Client: The target is a bacterial NAD(P)H-dependent oxidoreductase. The site mixes acidic side chains with threonines, a leucine and loop backbone, so a binder has to cover nonpolar surface without stranding polar groups away from water.

The target sequence is: MKTTVVAGNPKPGSRTLDAATLLATELTGSAPDHVVDVITLGPGLLGWGDDAVKAAVDTVAASDLVVFASPTFKATYTGILKLFLDQFATGDGLRDVTAVPLMLGAGPAHAMAPDLLLKPVLVELGATTPAPGLYLLDSTYTTDTRIADYAERWAPVLRSTLRTETR

The starting minibinder is: SPERDQELLDQLGEFKDRLRANAGDPAKVKAALREMFEWFQANAGDMSSIAKTVVYQTMLKYAKKAGLLDDPDVQEWLERVLETANQ

Predicted complex (target, then binder):
């Protein structure tokens, strides 16, 4: 199983990347095989045909499980994550990917954003999203049980989807 | 090293299986948490920051599930794992 984390924070090495890596590790029992810290792709996100952006898109598209993570800015995921997602083909770009939407916020007001705002974009690109999106608080995600509880509940469902896809 | 970190994550997986199998028995859960703490103390220097945090979250989850959050030994183990993970 090939696992990738995608973090859409404008700050490199962010809490968003940290939380995505924790979640991927708790879901699978292993460190993710690949990390796409979207901000590090730079101005190649503005337009088409950048080699580093293409390599990152190909890495994500070839993955079995991908955690797509963003901070919550202005009620939703970040513009830089959307620039990266715009690089994938509609319907087919994520056709073999099982995706987990993850967002982090300062308070509880946007708890549905992963399911209502991020997940629909991933589905448009062809991903399978068998588990609910996860919303975490910036201040508590390392010291509460939310990631561990999510992984216990949903890792079996995610594994079941991956076995079905290999048929 | 990434290889050593993965070995330790695999060992953590074995503790998680034991904790899950014994989750209804607080005495067995406490014994597993003690062994996890001793294992963590011996191996923390080889763990990534991510692996240390996963150890903390696992211990917290099963301590809570077994009703052990008021146990003074468990409180101390959790506190020391968290302190190490935050370094």
């Amino acid at each position: 199983m090939k696992t990738t984390v995608v973090a859409g924070n404008p700050k490199p090495g962010s809490r968003t990347l940290d939380a995505a890596t924790l979640l991927a590790t708790e879901l699978t029992g292993s460190a993710p095989d690949h990390v796409v810290d979207v901000i590090t792709l730079g101005p190649g996100l503005l337009g088409w045909g950048d080699d580093a952006v293409k390599a990152a898109v190909d890495t994500v598209a070839a993955s079995d499980l991908v955690v797509f993570a963003s901070p919550t800015f202005k009620a939703t995921y970040t513009g830089i994550l959307k620039l990266f997602l715009d690089q994938f083909a509609t319907g087919d770009g994520l056709r073999d990917v099982t995706a987990v939407p993850l967002m982090l916020g300062a308070g509880p007001a946007h708890a549905m954003a992963p399911d209502l705002l991020l997940k629909p974009v991933l589905v448009e690109l062809g991903a399978t999203t068998p588990a609910p999106g996860l919303y975490l608080l910036d201040s508590t995600y390392t010291t509460d049980t939310r990631i561990a509880d999510y992984a216990e509940r949903w890792a079996p469902v995610l594994r079941s989807t991956l076995r079905t896809e290999t048929r | 090293s990434p290889e050593r970190d993965q070995e330790l994550l695999d060992q953590l997986g074995e503790f998680k299986d034991r904790l899950r199998a014994n989750a209804g028995d607080p005495a067995k859960v406490k014994a597993a948490l003690r062994e996890m703490f001793e294992w963590f103390q011996a191996n923390a220097g080889d763990m990534s920051s991510i692996a240390k945090t996963v150890v903390y979250q696992t211990m917290l989850k099963y301590a809570k599930k077994a009703g052990l959050l008021d146990d003074p030994d468990v409180q101390e183990w959790l506190e020391r794992v968290l302190e190490t993970a935050n370094q």

Consultant: The structures and binding effects discussed here are a prediction model's presumably reasonable guesses, and none is measured.

Client: Binder L12, on helix 1, has no steady contact with the target. What would you expect from L12K?

Consultant: Stronger predicted binding. K12 forms a salt bridge with target E26, which probably puts an idle position to use. The mutation joins the running best, the base for each new step.

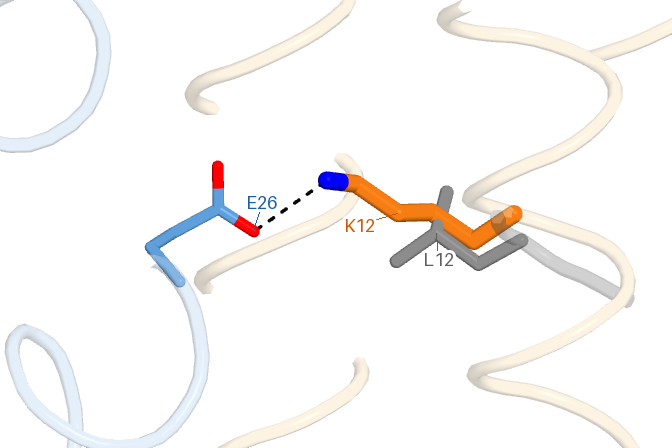
L12K beside target E26, with the old side chain gray, the new one orange and target residues blue. Here and below, any dashes link polar atoms that lie close in one sampled model; the text follows the consensus of the predictions, so the two can differ.

Client: Binder Q57, on helix 3, hydrogen-bonds to the backbone of target Y141 and T142 and rests against T142. How do you rate Q57N?

Consultant: Most likely very harmful to predicted binding. N57 only grazes the target. It keeps the amide but is one carbon shorter, apparently too short to reach the loop backbone. Q57 stays.

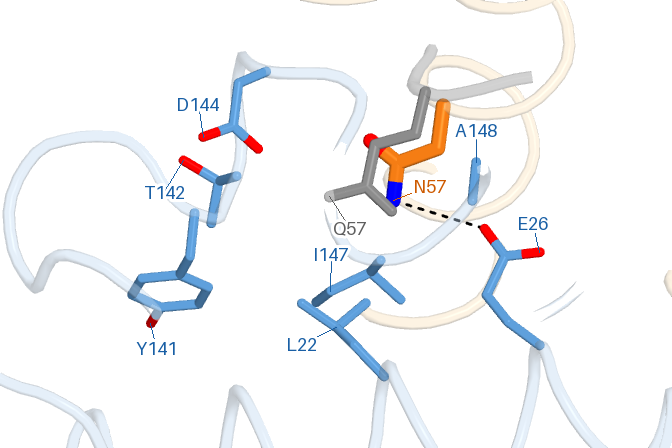
Q57N among target residues including Y141, T142 and D144.

Client: Binder I50, also on helix 3, lies against target T21, L22 and T25. Would I50R be worth keeping?

Consultant: No, modelled binding declines sharply. R50 gains a salt bridge with target D18 and still touches T21 and L22, but loses T25. The charge pair seems a poor trade for a compact fit against this helix.

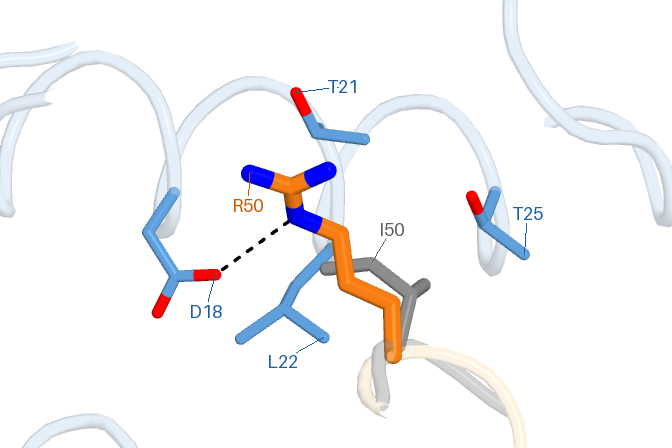
I50R with target D18, T21, L22 and T25.

Client: Should we expect improvement if I50M puts another nonpolar residue on that patch?

Consultant: No, expect a large decline. M50 holds on to target T25 alone. Being nonpolar is evidently not enough, and flexible methionine may lack the shape that branched isoleucine supplies. I50 stays.

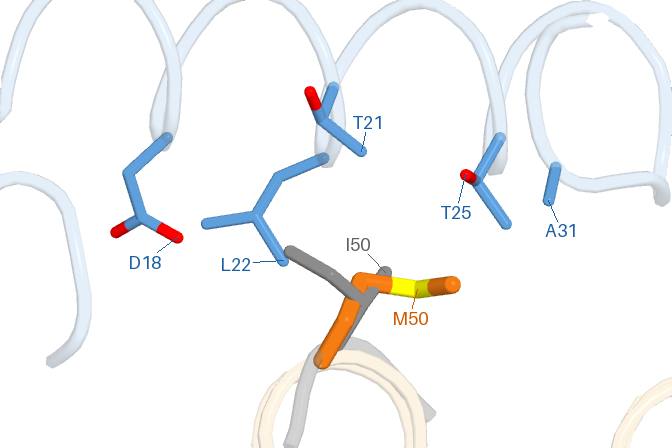
I50M among target residues including T21, L22 and T25.

Client: Binder V54, a turn along helix 3, sits against target E26. Would V54K help engagement?

Consultant: No, it is predicted to hinder it badly. The binder has no reliable placement, so there are no contacts to interpret. Possibly the lysine charge would be partly buried, at a cost the nearby acid cannot repay.

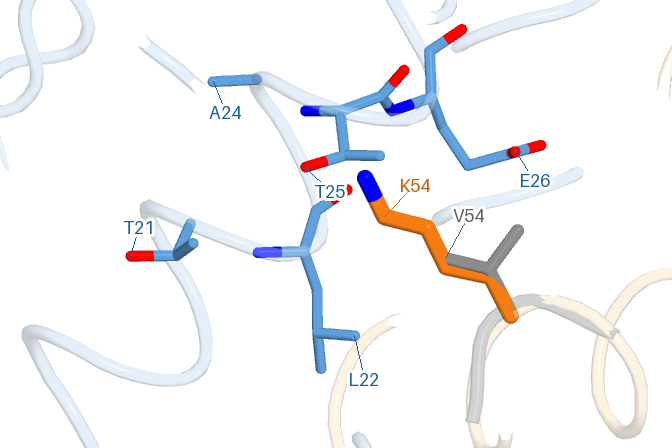
V54K laid onto the earlier design's pose, near target L22, T25 and E26.

Client: Binder T58, on helix 3, just brushes target E26. Does T58H lose affinity?

Consultant: Yes, much of the predicted affinity is lost. Yet H58 touches and hydrogen-bonds to E26, and binder L9 gains contact with target S30. These contacts do not explain the loss. T58 stays.

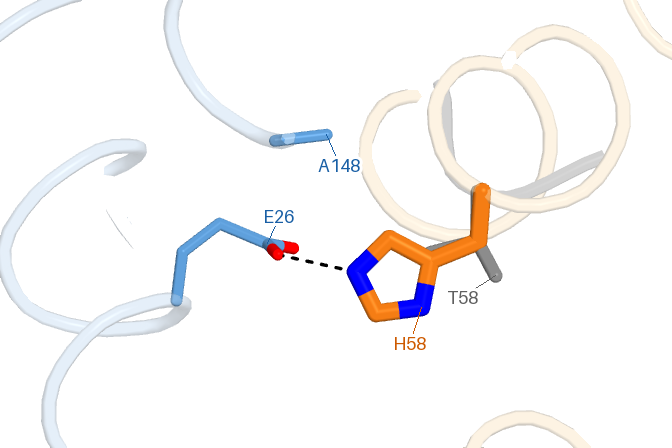
T58H with target E26 and A148.

Client: Binder Y62, on helix 3, hydrogen-bonds to target E152 in the running best. What would you expect from Y62W?

Consultant: Expect stronger binding, probably. W62 lies against E152, and binder R20 gains contact and a salt bridge with that acid. Binder K61 and K65 lose their bridges to it, and binder Q57 loses its packing against target T142. The broad ring and the change of charge partners may together outweigh those losses. W62 joins K12 in the running best.

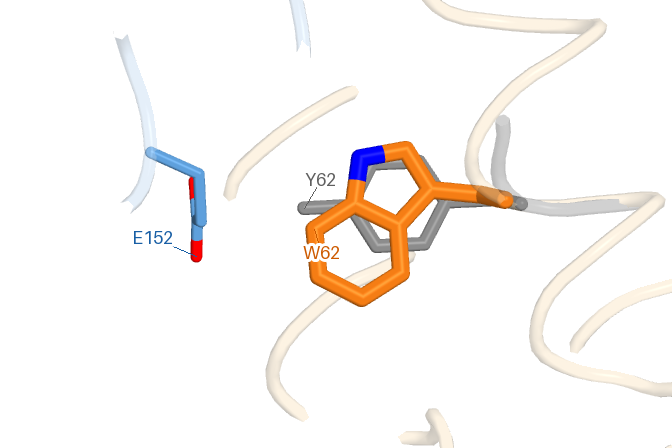
Y62W beside target E152.

Client: Binder Q6, on helix 1, hydrogen-bonds to the target's G29 backbone and to S30, which it also leans on. How do you rate Q6L?

Consultant: Most likely very harmful, by the prediction. No trustworthy bound arrangement emerges. Leucine has similar bulk, but its side chain cannot hydrogen-bond and may leave the loop's polar groups covered and unpartnered.

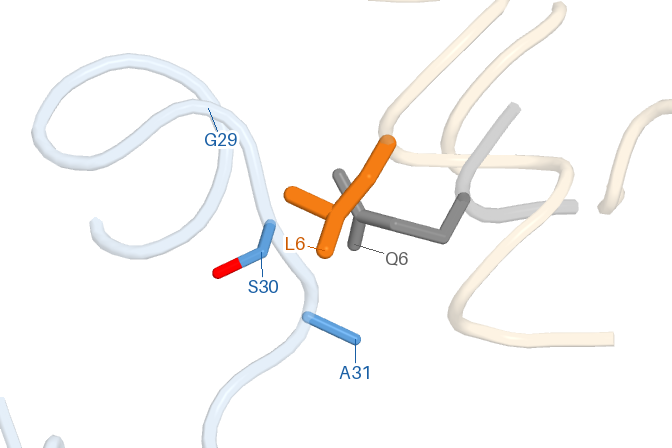
Q6L with target G29, S30 and A31.

Client: Would Q6A, trimming the same loop-binding glutamine to a methyl group, be worth keeping?

Consultant: No, computed binding declines. A6 makes no lasting contact, and binder R20 loses its packing against target E152, although binder L9 and V54 pick up target S30 and T25, respectively. Both replacements suggest that the glutamine's hydrogen bonds matter, and Q6 stays.

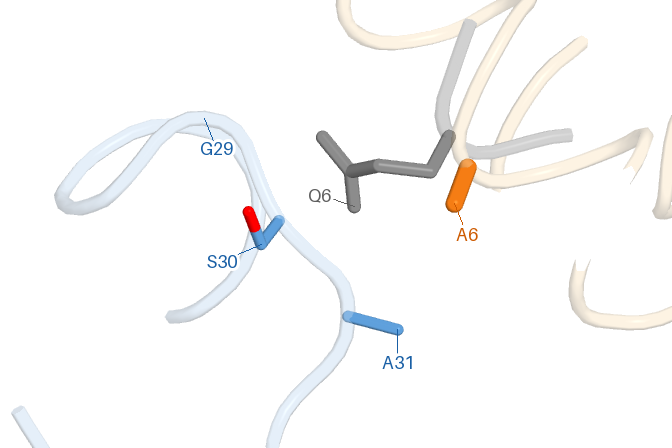
Q6A with target G29, S30 and A31.

Client: Binder L82, on helix 4, rests on target T143. Should we expect L82V to improve things?

Consultant: No, expect a decline. The shorter V82 scarcely reaches T143, and binder R20 again loses its packing against target E152. Whether either change causes the decline is unclear. L82 stays.

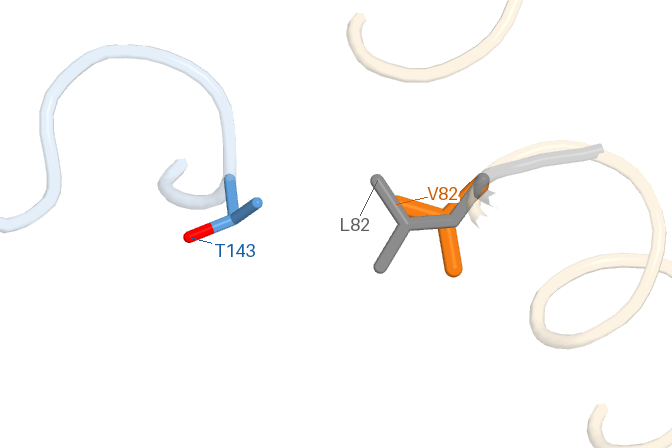
L82V beside target T143.

Client: In the running best, binder V54 now only skims target L22, T25 and E26. Would V54L help engagement?

Consultant: Yes, it is expected to help. L54 settles against L22 and T25, and binder Q57 regains its packing against target T142. The extra carbon probably fills a gap, giving reach without the charge that lysine brings. L54 joins the running best.

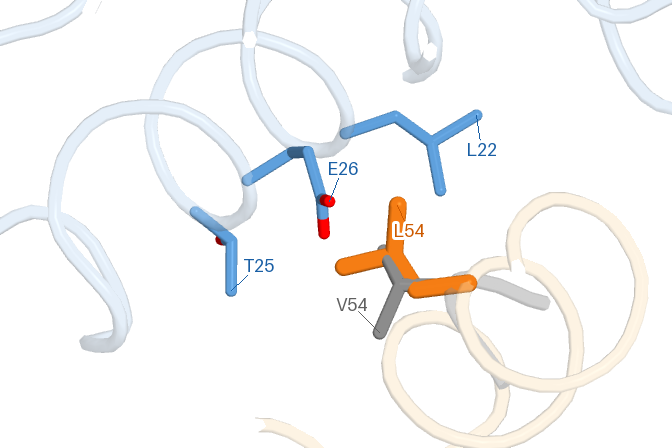
V54L with target L22, T25 and E26.

Client: Binder K61, on helix 3, lies along target T145, A148 and E152 and forms a salt bridge with D149. Does K61N lose affinity?

Consultant: No, predicted affinity is about preserved. N61 keeps T145 and A148, while binder K65 takes over the bridge to D149, which may compensate. With no clear gain from this step, K61 stays.

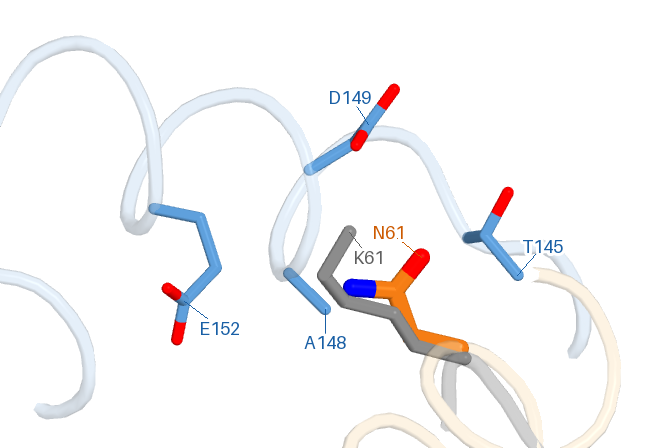
K61N with target T145, A148, D149 and E152.

Client: Back at binder L82, against target T143, what would you expect from L82Y?

Consultant: Expect roughly unchanged binding. Y82 rests on the same threonine, so there seems to be room for a ring but no reward for it.

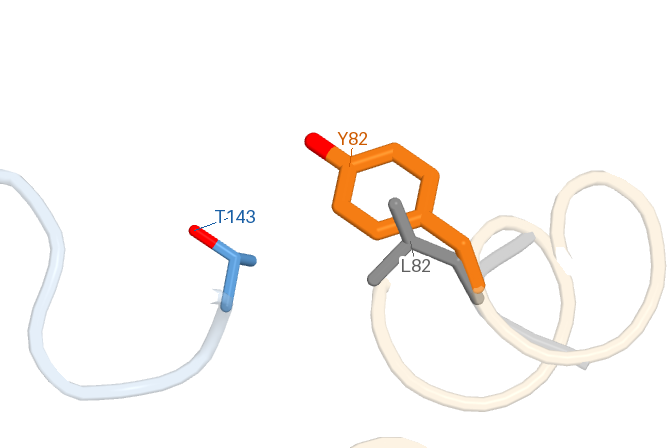
L82Y beside target T143.

Client: Binder L60, on helix 3, contacts target D144 and T145. How do you rate L60T?

Consultant: Neutral for predicted binding, most likely. The smaller T60 keeps T145 and lets go of D144. A leucine against an acidic residue probably contributes little to begin with.

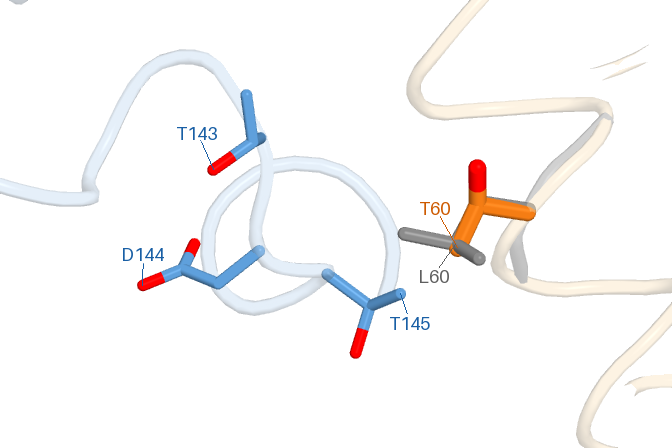
L60T with target T143, D144 and T145.

Client: Would L82S, replacing the leucine on target T143 with a small polar residue, be worth keeping?

Consultant: Not especially, since modelled binding hardly changes. S82 has no stable target contact, so touching T143 from here looks dispensable. Lost reach is therefore a poor explanation for L82V, although that comparison lacks L54.

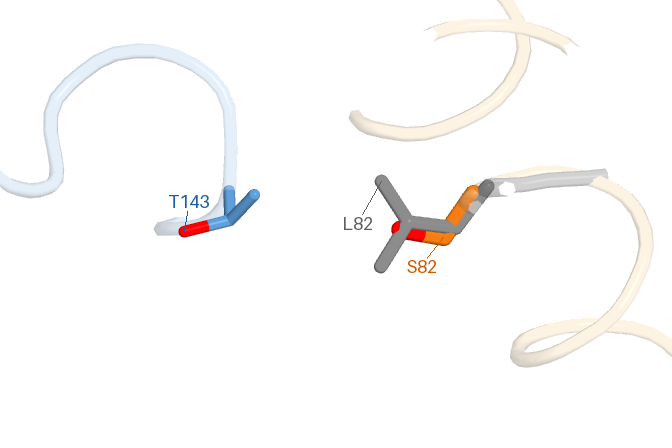
L82S beside target T143.

Client: Binder K61 still pairs with target D149 and touches T145, A148 and E152. Should we expect improvement from K61R?

Consultant: No, expect no meaningful change. R61 reproduces those contacts. With asparagine also tolerated, this position seems undemanding about length and charge.

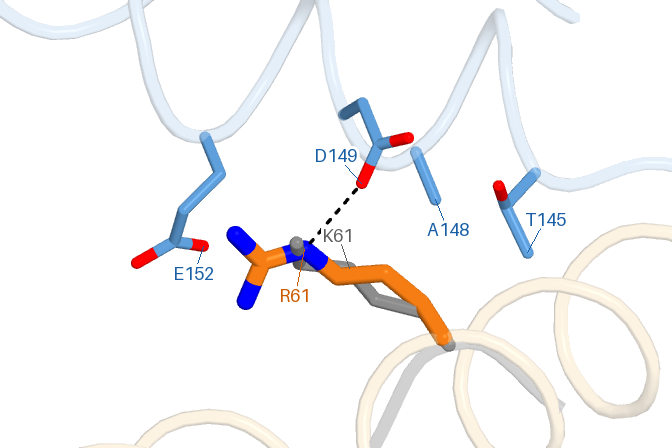
K61R with target T145, A148, D149 and E152.

Client: Would I50T help, where the binder's isoleucine covers target T21, L22 and T25?

Consultant: No, predicted engagement seems unaffected. T50 loses T21 but keeps L22 and T25. Threonine branches at the beta carbon like isoleucine, whereas arginine and methionine do not, so compact shape may be what counts. The neighboring binder L54, absent from those variants, could also cushion the change.

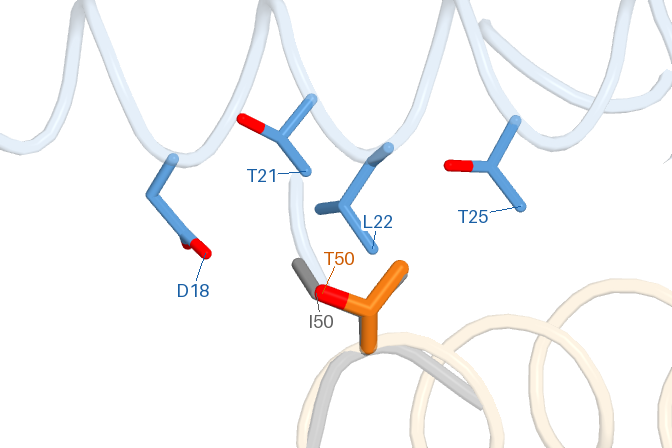
I50T with target D18, T21, L22 and T25.

Client: Binder A85, on helix 4, makes no consistent target contact. Does A85T lose affinity?

Consultant: No, computed affinity is about the same. T85 makes none either, so the position probably lies outside the interface.

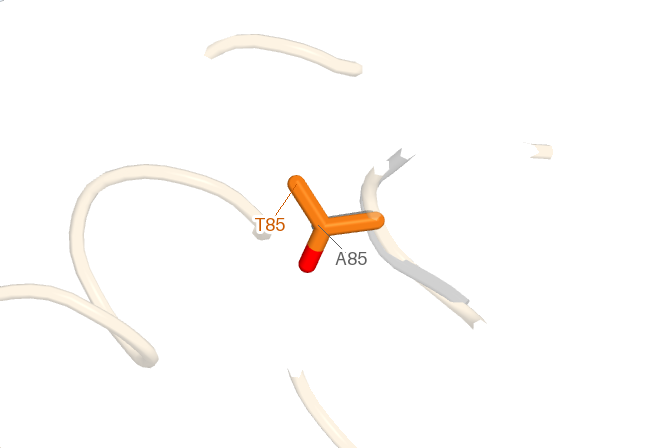
A85T, with no target residue close enough to be drawn.

Client: Which design ranks best overall?

Consultant: L12K/V54L/Y62W, with a confidently modelled interface and far better predicted binding than the start. None of the neutral mutations is carried forward.

Its sequence is: SPERDQELLDQKGEFKDRLRANAGDPAKVKAALREMFEWFQANAGDMSSIAKTLVYQTMLKWAKKAGLLDDPDVQEWLERVLETANQ

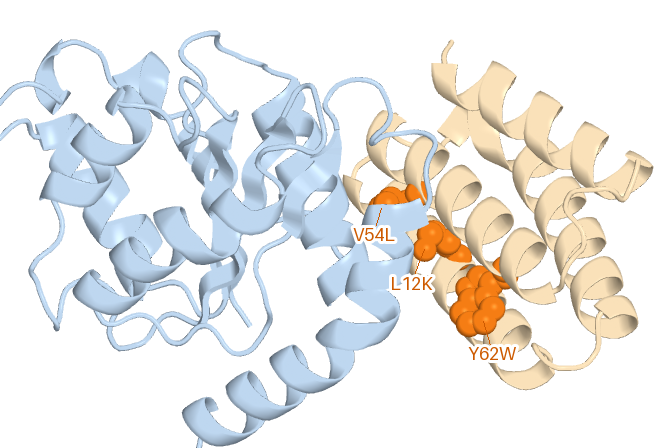
The whole final complex, with the target pale blue, the binder pale orange and the L12K/V54L/Y62W side chains as orange spheres.

Client: What does this target want from a binder?

Consultant: The predictions favor close packing against target L22 and T25, supplied by a compact, beta-branched residue at binder position 50 and leucine at 54. They favor glutamines at binder positions 6 and 57, which hydrogen-bond to the target loops around G29 and T142. Among the acids, target E26 is met by binder K12 and K16, and target E152 by binder R20 and the ring of W62.

Binder positions 60, 61 and 85 tolerate the changes tried, as does 82 apart from valine. The predictions argue against long side chains at 50, lysine at 54, histidine at 58, shortening Q57 and removing the amide of Q6. An added salt bridge or hydrogen bond does not by itself ensure better predicted binding.